# Mutating a minibinder against uridine kinase

The target was uridine kinase from Psychrobacillus.

Target sequence: MRILQNVIEEINQLEKIDRPYIIGMDGLSGSGKTTLSEKIKEELMNEGFQVIVIHIDHLIVERAKRYNTGHPEWYEYYALQWDVQCIKENLFKAVHQKSNHLYLPFYDFDKDQSYSQSINIGQCSIILIEGVFLQRNEWKSFFDFMIYLDCPRDMRNARVLQRDAYIGDMNERLKKYERRYWKGEEYYLLEVDPLKKSDIIIRNL

Starting binder sequence: MSKKEKKYLTDTALDIIEDILFNPDYSEEEKAKKIEQIVKQVVKKLTEEEAKKFKEKVEEKIEKYLSQ

Co-folded model of the target and the binder:
Amino acid sequence: MRILQNVIEEINQLEKIDRPYIIGMDGLSGSGKTTLSEKIKEELMNEGFQVIVIHIDHLIVERAKRYNTGHPEWYEYYALQWDVQCIKENLFKAVHQKSNHLYLPFYDFDKDQSYSQSINIGQCSIILIEGVFLQRNEWKSFFDFMIYLDCPRDMRNARVLQRDAYIGDMNERLKKYERRYWKGEEYYLLEVDPLKKSDIIIRNL
Amino acid sequence: MSKKEKKYLTDTALDIIEDILFNPDYSEEEKAKKIEQIVKQVVKKLTEEEAKKFKEKVEEKIEKYLSQ
């Protein structure tokens, strides 16, 4: 795929540094970024890089911190779903400080609990971070390269509704998605403007 | 943008702006900067007439907040 080759060429031209590159695959939910990240990882490994992929959606906090907090639901999703400062310290700053290990707050769905898990990055040349809201002000300056997967809102929303099997009141589901997820995404697009600051924008067909 | 899409954008932005204004986690400086950026991004997608109407609605939200 020609766009993948362009991404790989840009990454190969990055200034050599004495730590893993931090590469972002930013995009909103339903944009297809997980699949694209797997393809990019594969191509980077073919070029000789040692790649670790981090999915930001695995680093969420327990429900009590992100539901029924007294804040609007879009704010709970955008600002409270992740411990933004903890991730800044234990992922981004740790890589820039050349740590050989990361201690990240992985979420256990069955226990509704976050726990610290060690990741050895001593042999890693690239950390590929995939997820939503990656260009938030607290994190954006740490990325060496930013890829944004731009997918139209209606397509993304349809994929999200179809991706998760749901039995029950669709009107209640749509109201939740509108007030929580889609409004949070609109805030990100408006306040952060992630397309403007990305190194490569990939438009999904 | 269709008329329906512009209505969605402006209605959603106004809701977000009100939520920012009343959010105790933000300083007044942070509120002003976030609202300014949001208004700038919305206005880019509107005609001059539509932008004027949107800005008037934003000012109404700010006046409501300041009167509290």

All structures and outcomes here came from a predictive model, not from an assay.

## 1. Asp15Glu

The predicted effect of Asp15Glu was positive, and the mutant replaced the starting design as the template for further mutations. Both acids formed a salt bridge from the binder's first helix to target Lys183. Glutamate is one methylene longer, so it may have reached the lysine with less strain.

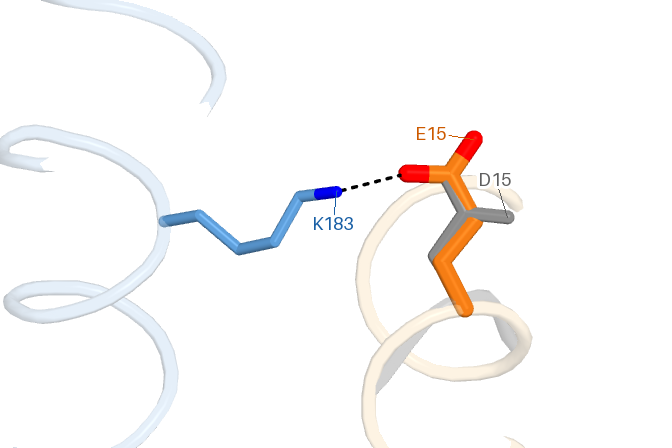
Asp15Glu beside target Lys183, with the old side chain in gray, the new one in orange and the target in blue. Only one of the repeated predictions is pictured each time, with dashes for its possible hydrogen bonds; some don't hold up in repeat predictions, and the text doesn't count them.

## 2. Ala13Leu+Glu15Ala+Ile16Leu

Computed binding went down sharply with Ala13Leu+Glu15Ala+Ile16Leu, and the model found no reliable placement for the binder. In the template's first helix, Ala13 grazed target Leu190, Glu15 paired with target Lys183, and Ile16 lay against target Trp74, Lys183, Glu186 and Tyr187. Added bulk, lost charge or altered branching could each have been responsible.

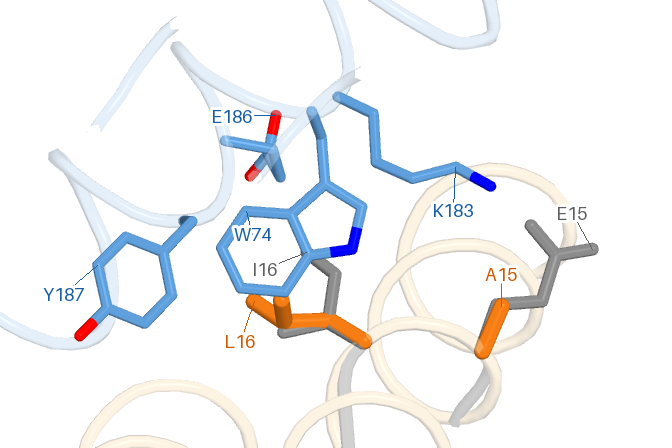
Ile16Leu and Glu15Ala, overlaid on the template's pose, with target Trp74, Lys183, Glu186 and Tyr187.

## 3. Asp19Tyr+Asp25Asn+Lys34Arg

Asp19Tyr+Asp25Asn+Lys34Arg ranked far below the template. Binder Tyr19 reached target His71 and Tyr75 but gave up aspartate's hydrogen bond to target Trp74. In the binder's loop, Asn25 lost the hydrogen bonds to target His71 and Tyr75, while Arg34 in the second helix lacked lysine's salt bridge to target Glu191. The new contacts apparently could not offset the losses.

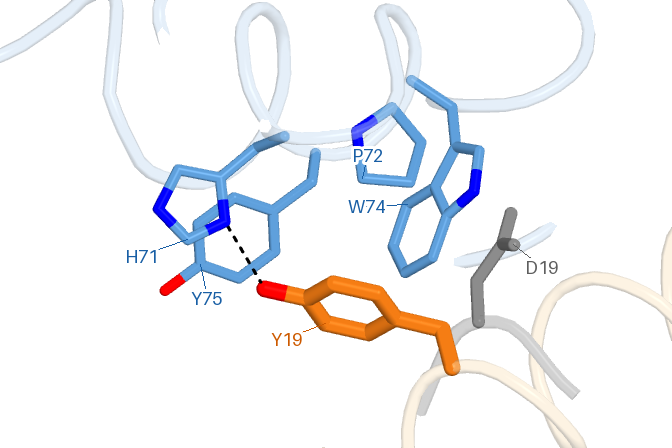
Asp19Tyr with target His71, Pro72, Trp74 and Tyr75.

## 4. Glu15Trp+Lys34Tyr+Gln41Asn

By the model, Glu15Trp+Lys34Tyr+Gln41Asn was much less likely to bind, and its pose was uncertain. Neutral rings replaced the charges that had paired with target Lys183 and Glu191, and the amide resting on target Leu190 and Asp193 was shortened. Removing a salt bridge from each helix was a plausible cause.

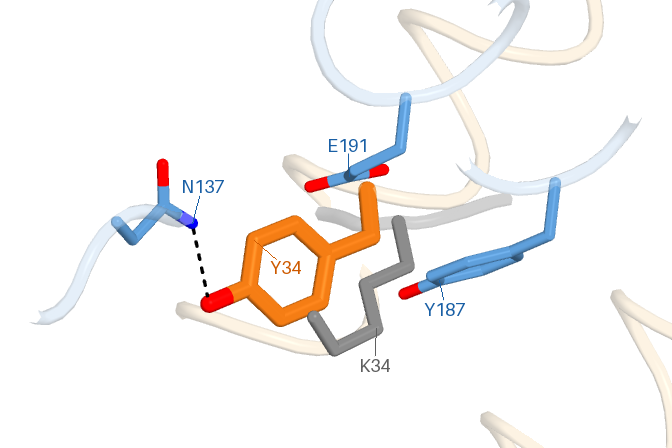
Lys34Tyr with target Asn137, Tyr187 and Glu191.

## 5. Asp25Tyr

Asp25Tyr was expected to reduce affinity greatly. The binder's loop aspartate had hydrogen-bonded to target His71 and Tyr75, whereas tyrosine only leaned on the histidine. This suggested that a compact carboxylate suited the site better than a large ring.

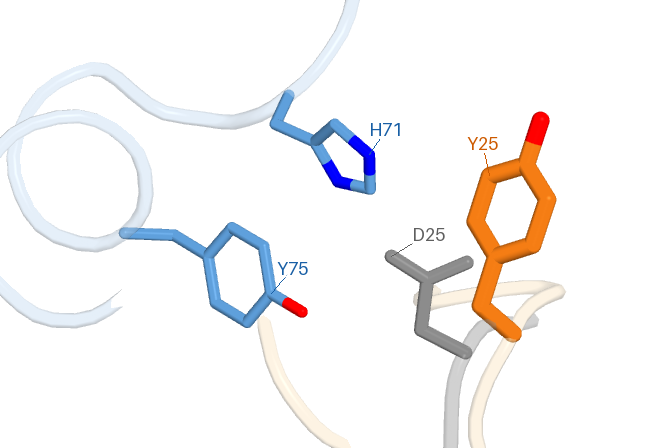
Asp25Tyr with target His71 and Tyr75.

## 6. Tyr8Trp+Asp19Gly+Lys33Arg

With Tyr8Trp+Asp19Gly+Lys33Arg, computed binding went up, and this mutant became the template. In the binder's first helix, Tyr8 had rested on target Arg153. The larger Trp8 also covered target Glu178, Trp182 and Glu186, and hydrogen-bonded to Glu178. In the second helix, Arg33 formed a salt bridge with target Glu191, where Lys33 had made no lasting contact.

Binder Gly19 gave up most of the contact with target Pro72 and Trp74, and binder Asp25 lost its hydrogen bond to target His71, so neither interaction appeared essential. The broad indole and the added charge pair probably outweighed these losses, although no mutation was tested alone.

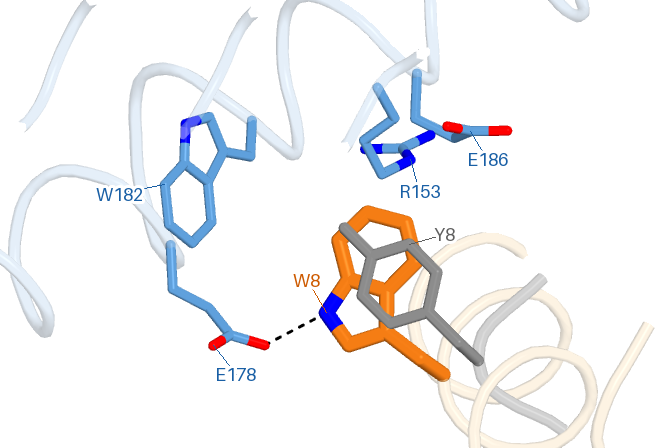
Tyr8Trp with target Arg153, Glu178, Trp182 and Glu186.

## 7. Trp8Tyr+Ile16Leu+Gly19Asp

Trp8Tyr+Ile16Leu+Gly19Asp had a strongly negative predicted effect. The binder shifted, none of the new residues held a stable contact, and binder Lys34 lost its salt bridge to target Glu191. Because Tyr8 and Asp19 had both touched the target in earlier templates, suspicion fell on Ile16Leu, though it was not isolated.

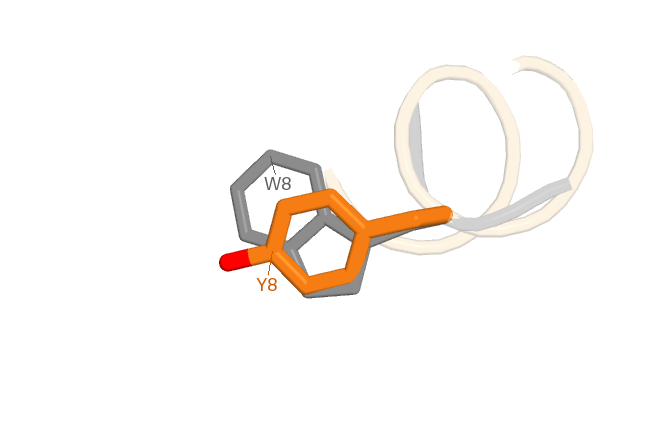
Trp8Tyr, with the template overlaid on the mutant's pose and no target residue near enough to draw.

## 8. Thr12Met

The Thr12Met mutant ranked lower than the template. Like threonine, methionine sat against target Lys183 and Glu186 from the first helix, so its contacts did not explain the drop. Elsewhere, binder Glu5 came near the like charge of target Asp154, a possible cost.

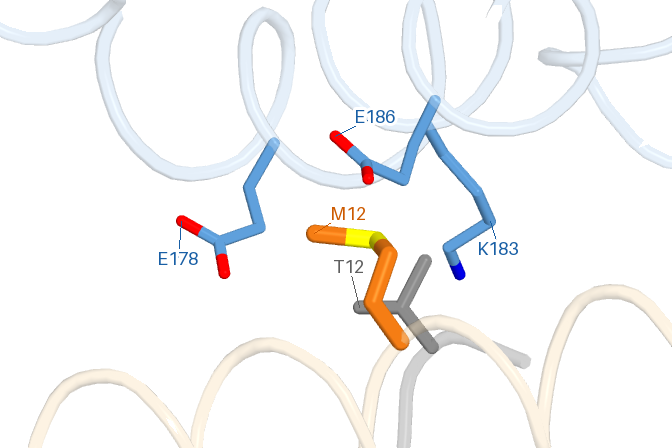
Thr12Met with target Glu178, Lys183 and Glu186.

## 9. Asp25Ile+Lys34Leu+Ile38Met

Computed binding fell steeply for Asp25Ile+Lys34Leu+Ile38Met. Binder Leu34 still touched target Glu191 but could form neither lysine's salt bridge to it nor the hydrogen bond to target Tyr187. Binder Met38 lost contact with that tyrosine too, and binder Arg33 lost its salt bridge. Loop position 25 remained marginal, so the damage probably lay in the second helix.

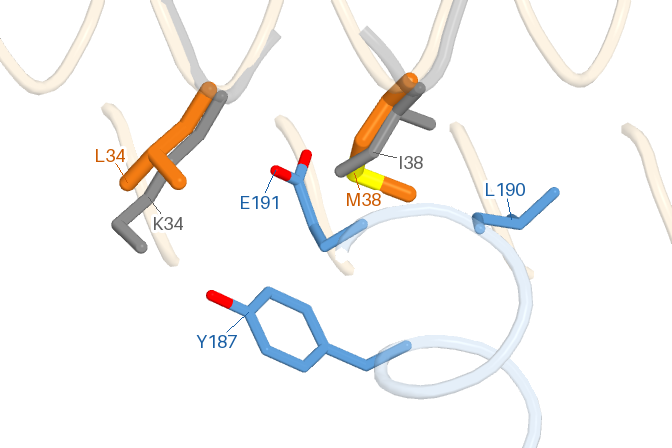
Ile38Met and Lys34Leu with target Tyr187, Leu190 and Glu191.

## 10. Ile38Lys

Ile38Lys alone made binding far less likely in the model, which gave no dependable pose. The isoleucine had nestled against target Tyr187, Leu190 and Glu191. Burying a charge beside the tyrosine and leucine would presumably cost more than the nearby glutamate could repay.

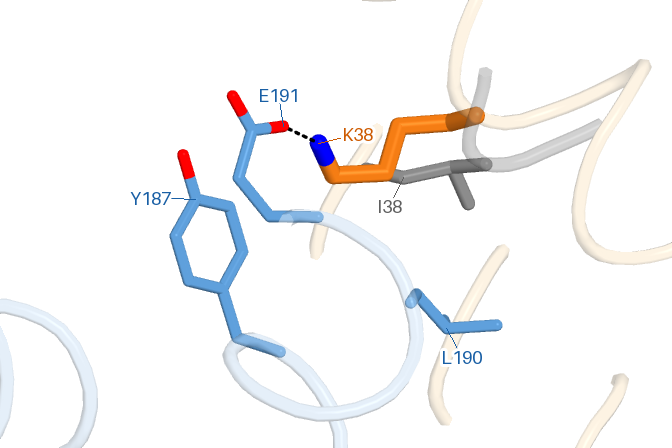
Ile38Lys with target Tyr187, Leu190 and Glu191.

## 11. Ile16Trp

A large loss of affinity was predicted for Ile16Trp. Tryptophan kept isoleucine's contacts with target Trp74, Glu186 and Tyr187, added target Leu190, and hydrogen-bonded to the backbone of target Lys183. However, binder Leu9 came away from target Glu186 and Leu190, and binder Thr12 from Glu186. The bulky ring may have gained its contacts by prying its neighbours off the surface.

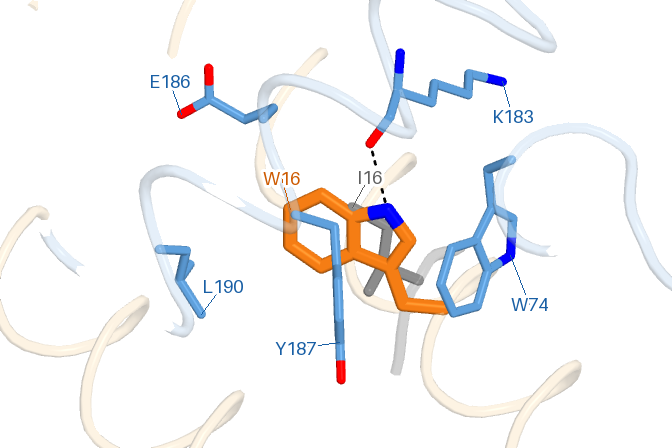
Ile16Trp with target Trp74, Lys183, Glu186, Tyr187 and Leu190.

## 12. Leu9Tyr+Ile38Leu+Gln41Ser

The model ranked Leu9Tyr+Ile38Leu+Gln41Ser much lower than the template. Binder Tyr9 kept leucine's partners, target Glu186 and Leu190, and binder Ser41 added a hydrogen bond to the latter's backbone. Against this, binder Leu38 lost target Glu191 and binder Trp8 lost target Glu186. A poorer fit was possible, but these modest changes hardly explained so large a fall.

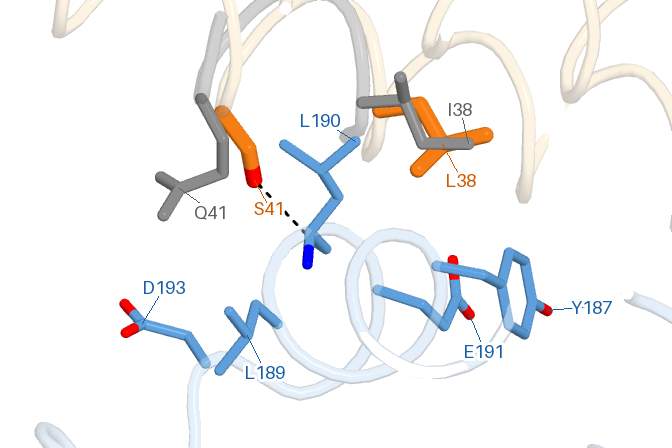
Ile38Leu and Gln41Ser with target Tyr187, Leu189, Leu190, Glu191 and Asp193.

## 13. Leu9Glu+Ile20Lys+Asn23Tyr

For Leu9Glu+Ile20Lys+Asn23Tyr, the predicted effect was severely negative, and the binder could not be placed with confidence. Its Leu9 had lain on target Glu186 and Leu190 and its Ile20 on target Trp74, while its loop Asn23 only brushed target His71 and Tyr75. Charging two hydrophobic positions was the likely problem, with Glu9 perhaps also repelling the target glutamate.

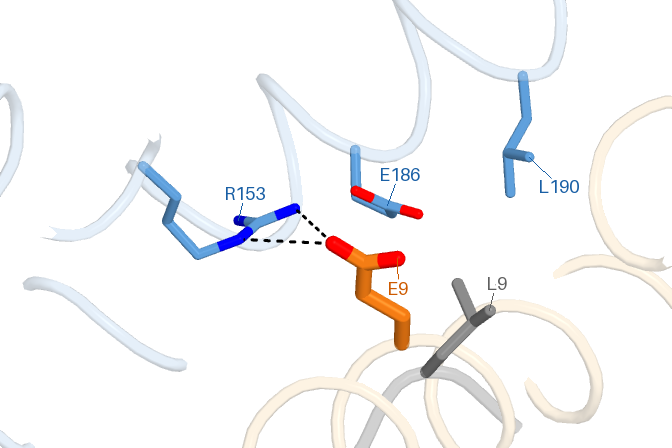
Leu9Glu with target Arg153, Glu186 and Leu190.

## 14. Trp8Lys+Asn23Glu+Val42Ala

Trp8Lys+Asn23Glu+Val42Ala was expected to weaken affinity substantially. Binder Lys8 held none of tryptophan's contacts, and binder Ala42 scarcely reached target Leu190, on which valine had rested. Binder Glu23 gained a hydrogen bond to target His71 and contact with target Tyr75, seemingly too little to replace the lost packing.

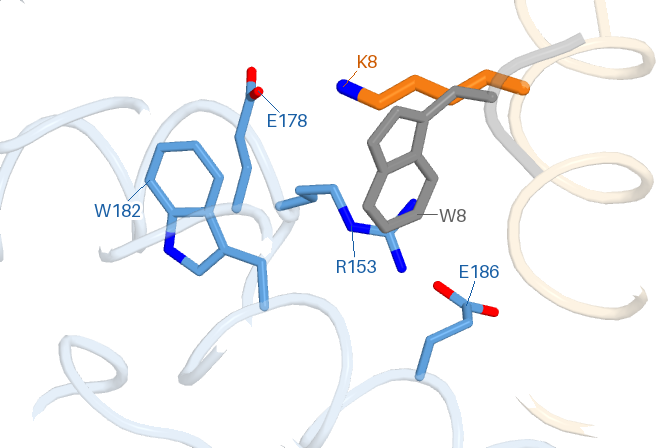
Trp8Lys with target Arg153, Glu178, Trp182 and Glu186.

## 15. Trp8Tyr+Tyr26Phe+Gln41Asn

Computed binding went down with Trp8Tyr+Tyr26Phe+Gln41Asn. The binder's loop Phe26 still lay against target Tyr75, and its Asn41 hydrogen-bonded to the backbone of target Leu190 as its Gln37 stopped doing so. Binder Tyr8 merely skimmed target Arg153 and Trp182, making the smaller ring the likeliest cause.

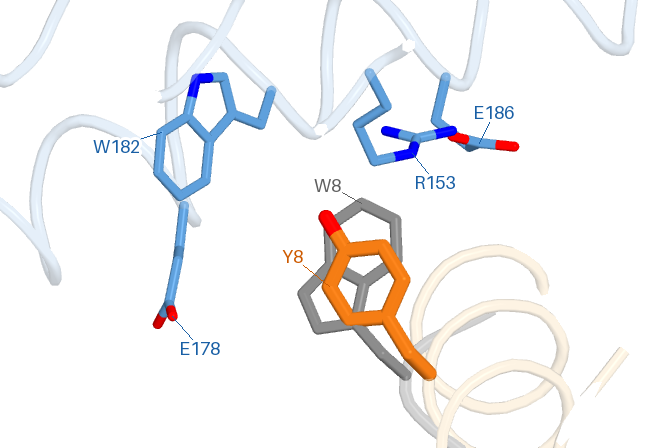
Trp8Tyr with target Arg153, Glu178, Trp182 and Glu186.

## 16. Ala13Asn+Ile16Trp+Gln41Ile

Ala13Asn+Ile16Trp+Gln41Ile was far less likely to bind, by the model, and yielded no trustworthy pose. Ile16Trp had already been very costly alone, so crowding near target Trp74 and Tyr187 may have sufficed. The roles of the other mutations, both near target Leu190, could not be separated.

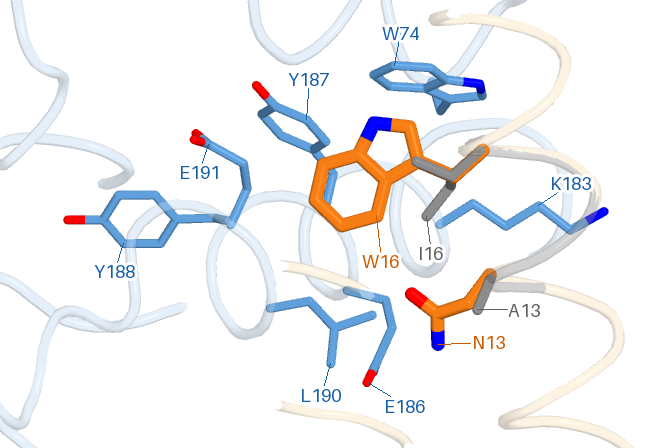
Ile16Trp and Ala13Asn, overlaid on the template's pose, with target residues including Trp74, Glu186, Tyr187 and Leu190.

## 17. Ile16Lys

Ile16Lys ranked far lower than the template, with no well-defined complex. Isoleucine had offered a nonpolar surface to the rings of target Trp74 and Tyr187. Lysine's charged tip would probably have had to shed water there, a penalty that target Glu186 apparently did not offset.

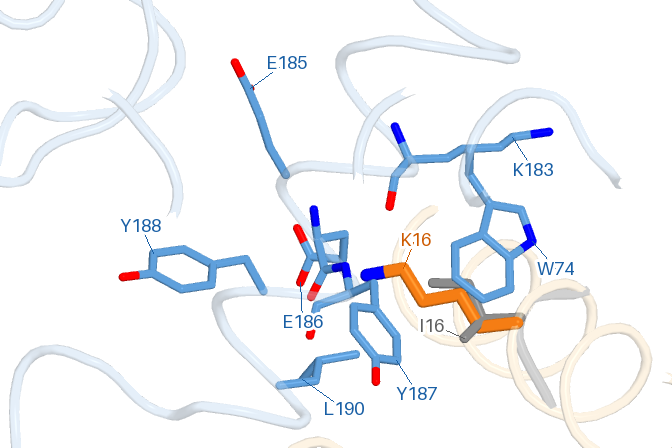
Ile16Lys, overlaid on the template's pose, with target residues including Trp74, Lys183, Glu186 and Tyr187.

## 18. Trp8Gln+Leu9Lys+Arg33Tyr

The predicted effect of Trp8Gln+Leu9Lys+Arg33Tyr was large and negative. Binder Gln8 only grazed target Arg153, and binder Tyr33 could not keep the salt bridge to target Glu191. Binder Lys9 exchanged leucine's packing for a salt bridge with target Glu186, which evidently did not make up the difference.

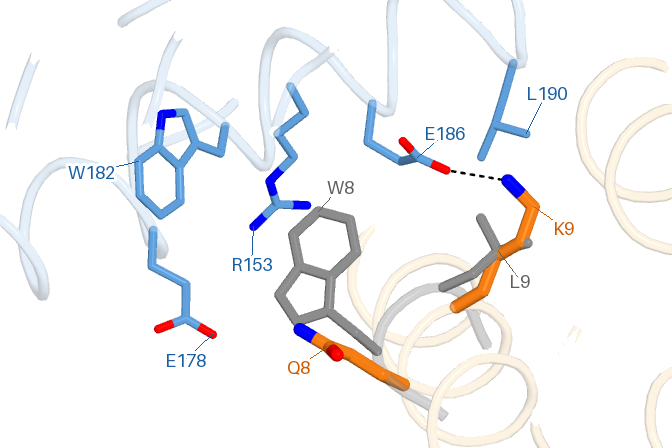
Trp8Gln and Leu9Lys with target Arg153, Glu178, Trp182, Glu186 and Leu190.

## The final design and what the predictions favored

The best design was mutant 6, which carried Tyr8Trp+Asp15Glu+Asp19Gly+Lys33Arg and ranked far above the starting binder.

Final sequence: MSKKEKKWLTDTALEIIEGILFNPDYSEEEKARKIEQIVKQVVKKLTEEEAKKFKEKVEEKIEKYLSQ

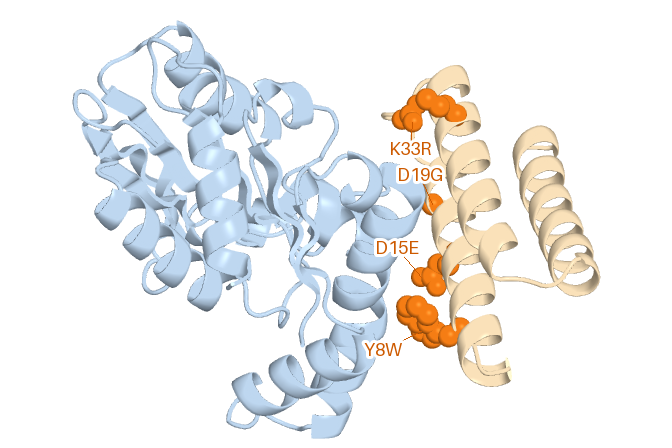
The final complex, with the target in pale blue, the binder in pale orange and side chains that differ from the start as orange spheres.

The predictions favored a hydrophobic centre of branched side chains, with binder Ile16 against target Trp74 and Tyr187, and binder Ile38 against target Tyr187 and Leu190. Binder Leu9, Ile20 and Val42 extended this patch, although they were changed only in combinations. At binder position 8, tryptophan spanned target Arg153, Glu178, Trp182 and Glu186, and every mutant that replaced it ranked lower.

Around that centre, the model favored complementary charges: binder Glu15 for target Lys183, and binder Arg33 and Lys34 for target Glu191. It also preferred the binder's small, polar Thr12 and Asp25 to methionine and tyrosine, respectively.

The predictions argued against lysine at binder positions 16 and 38, a bulky ring at 16, and combinations that sacrificed the salt bridges or traded hydrophobic packing for a new polar contact.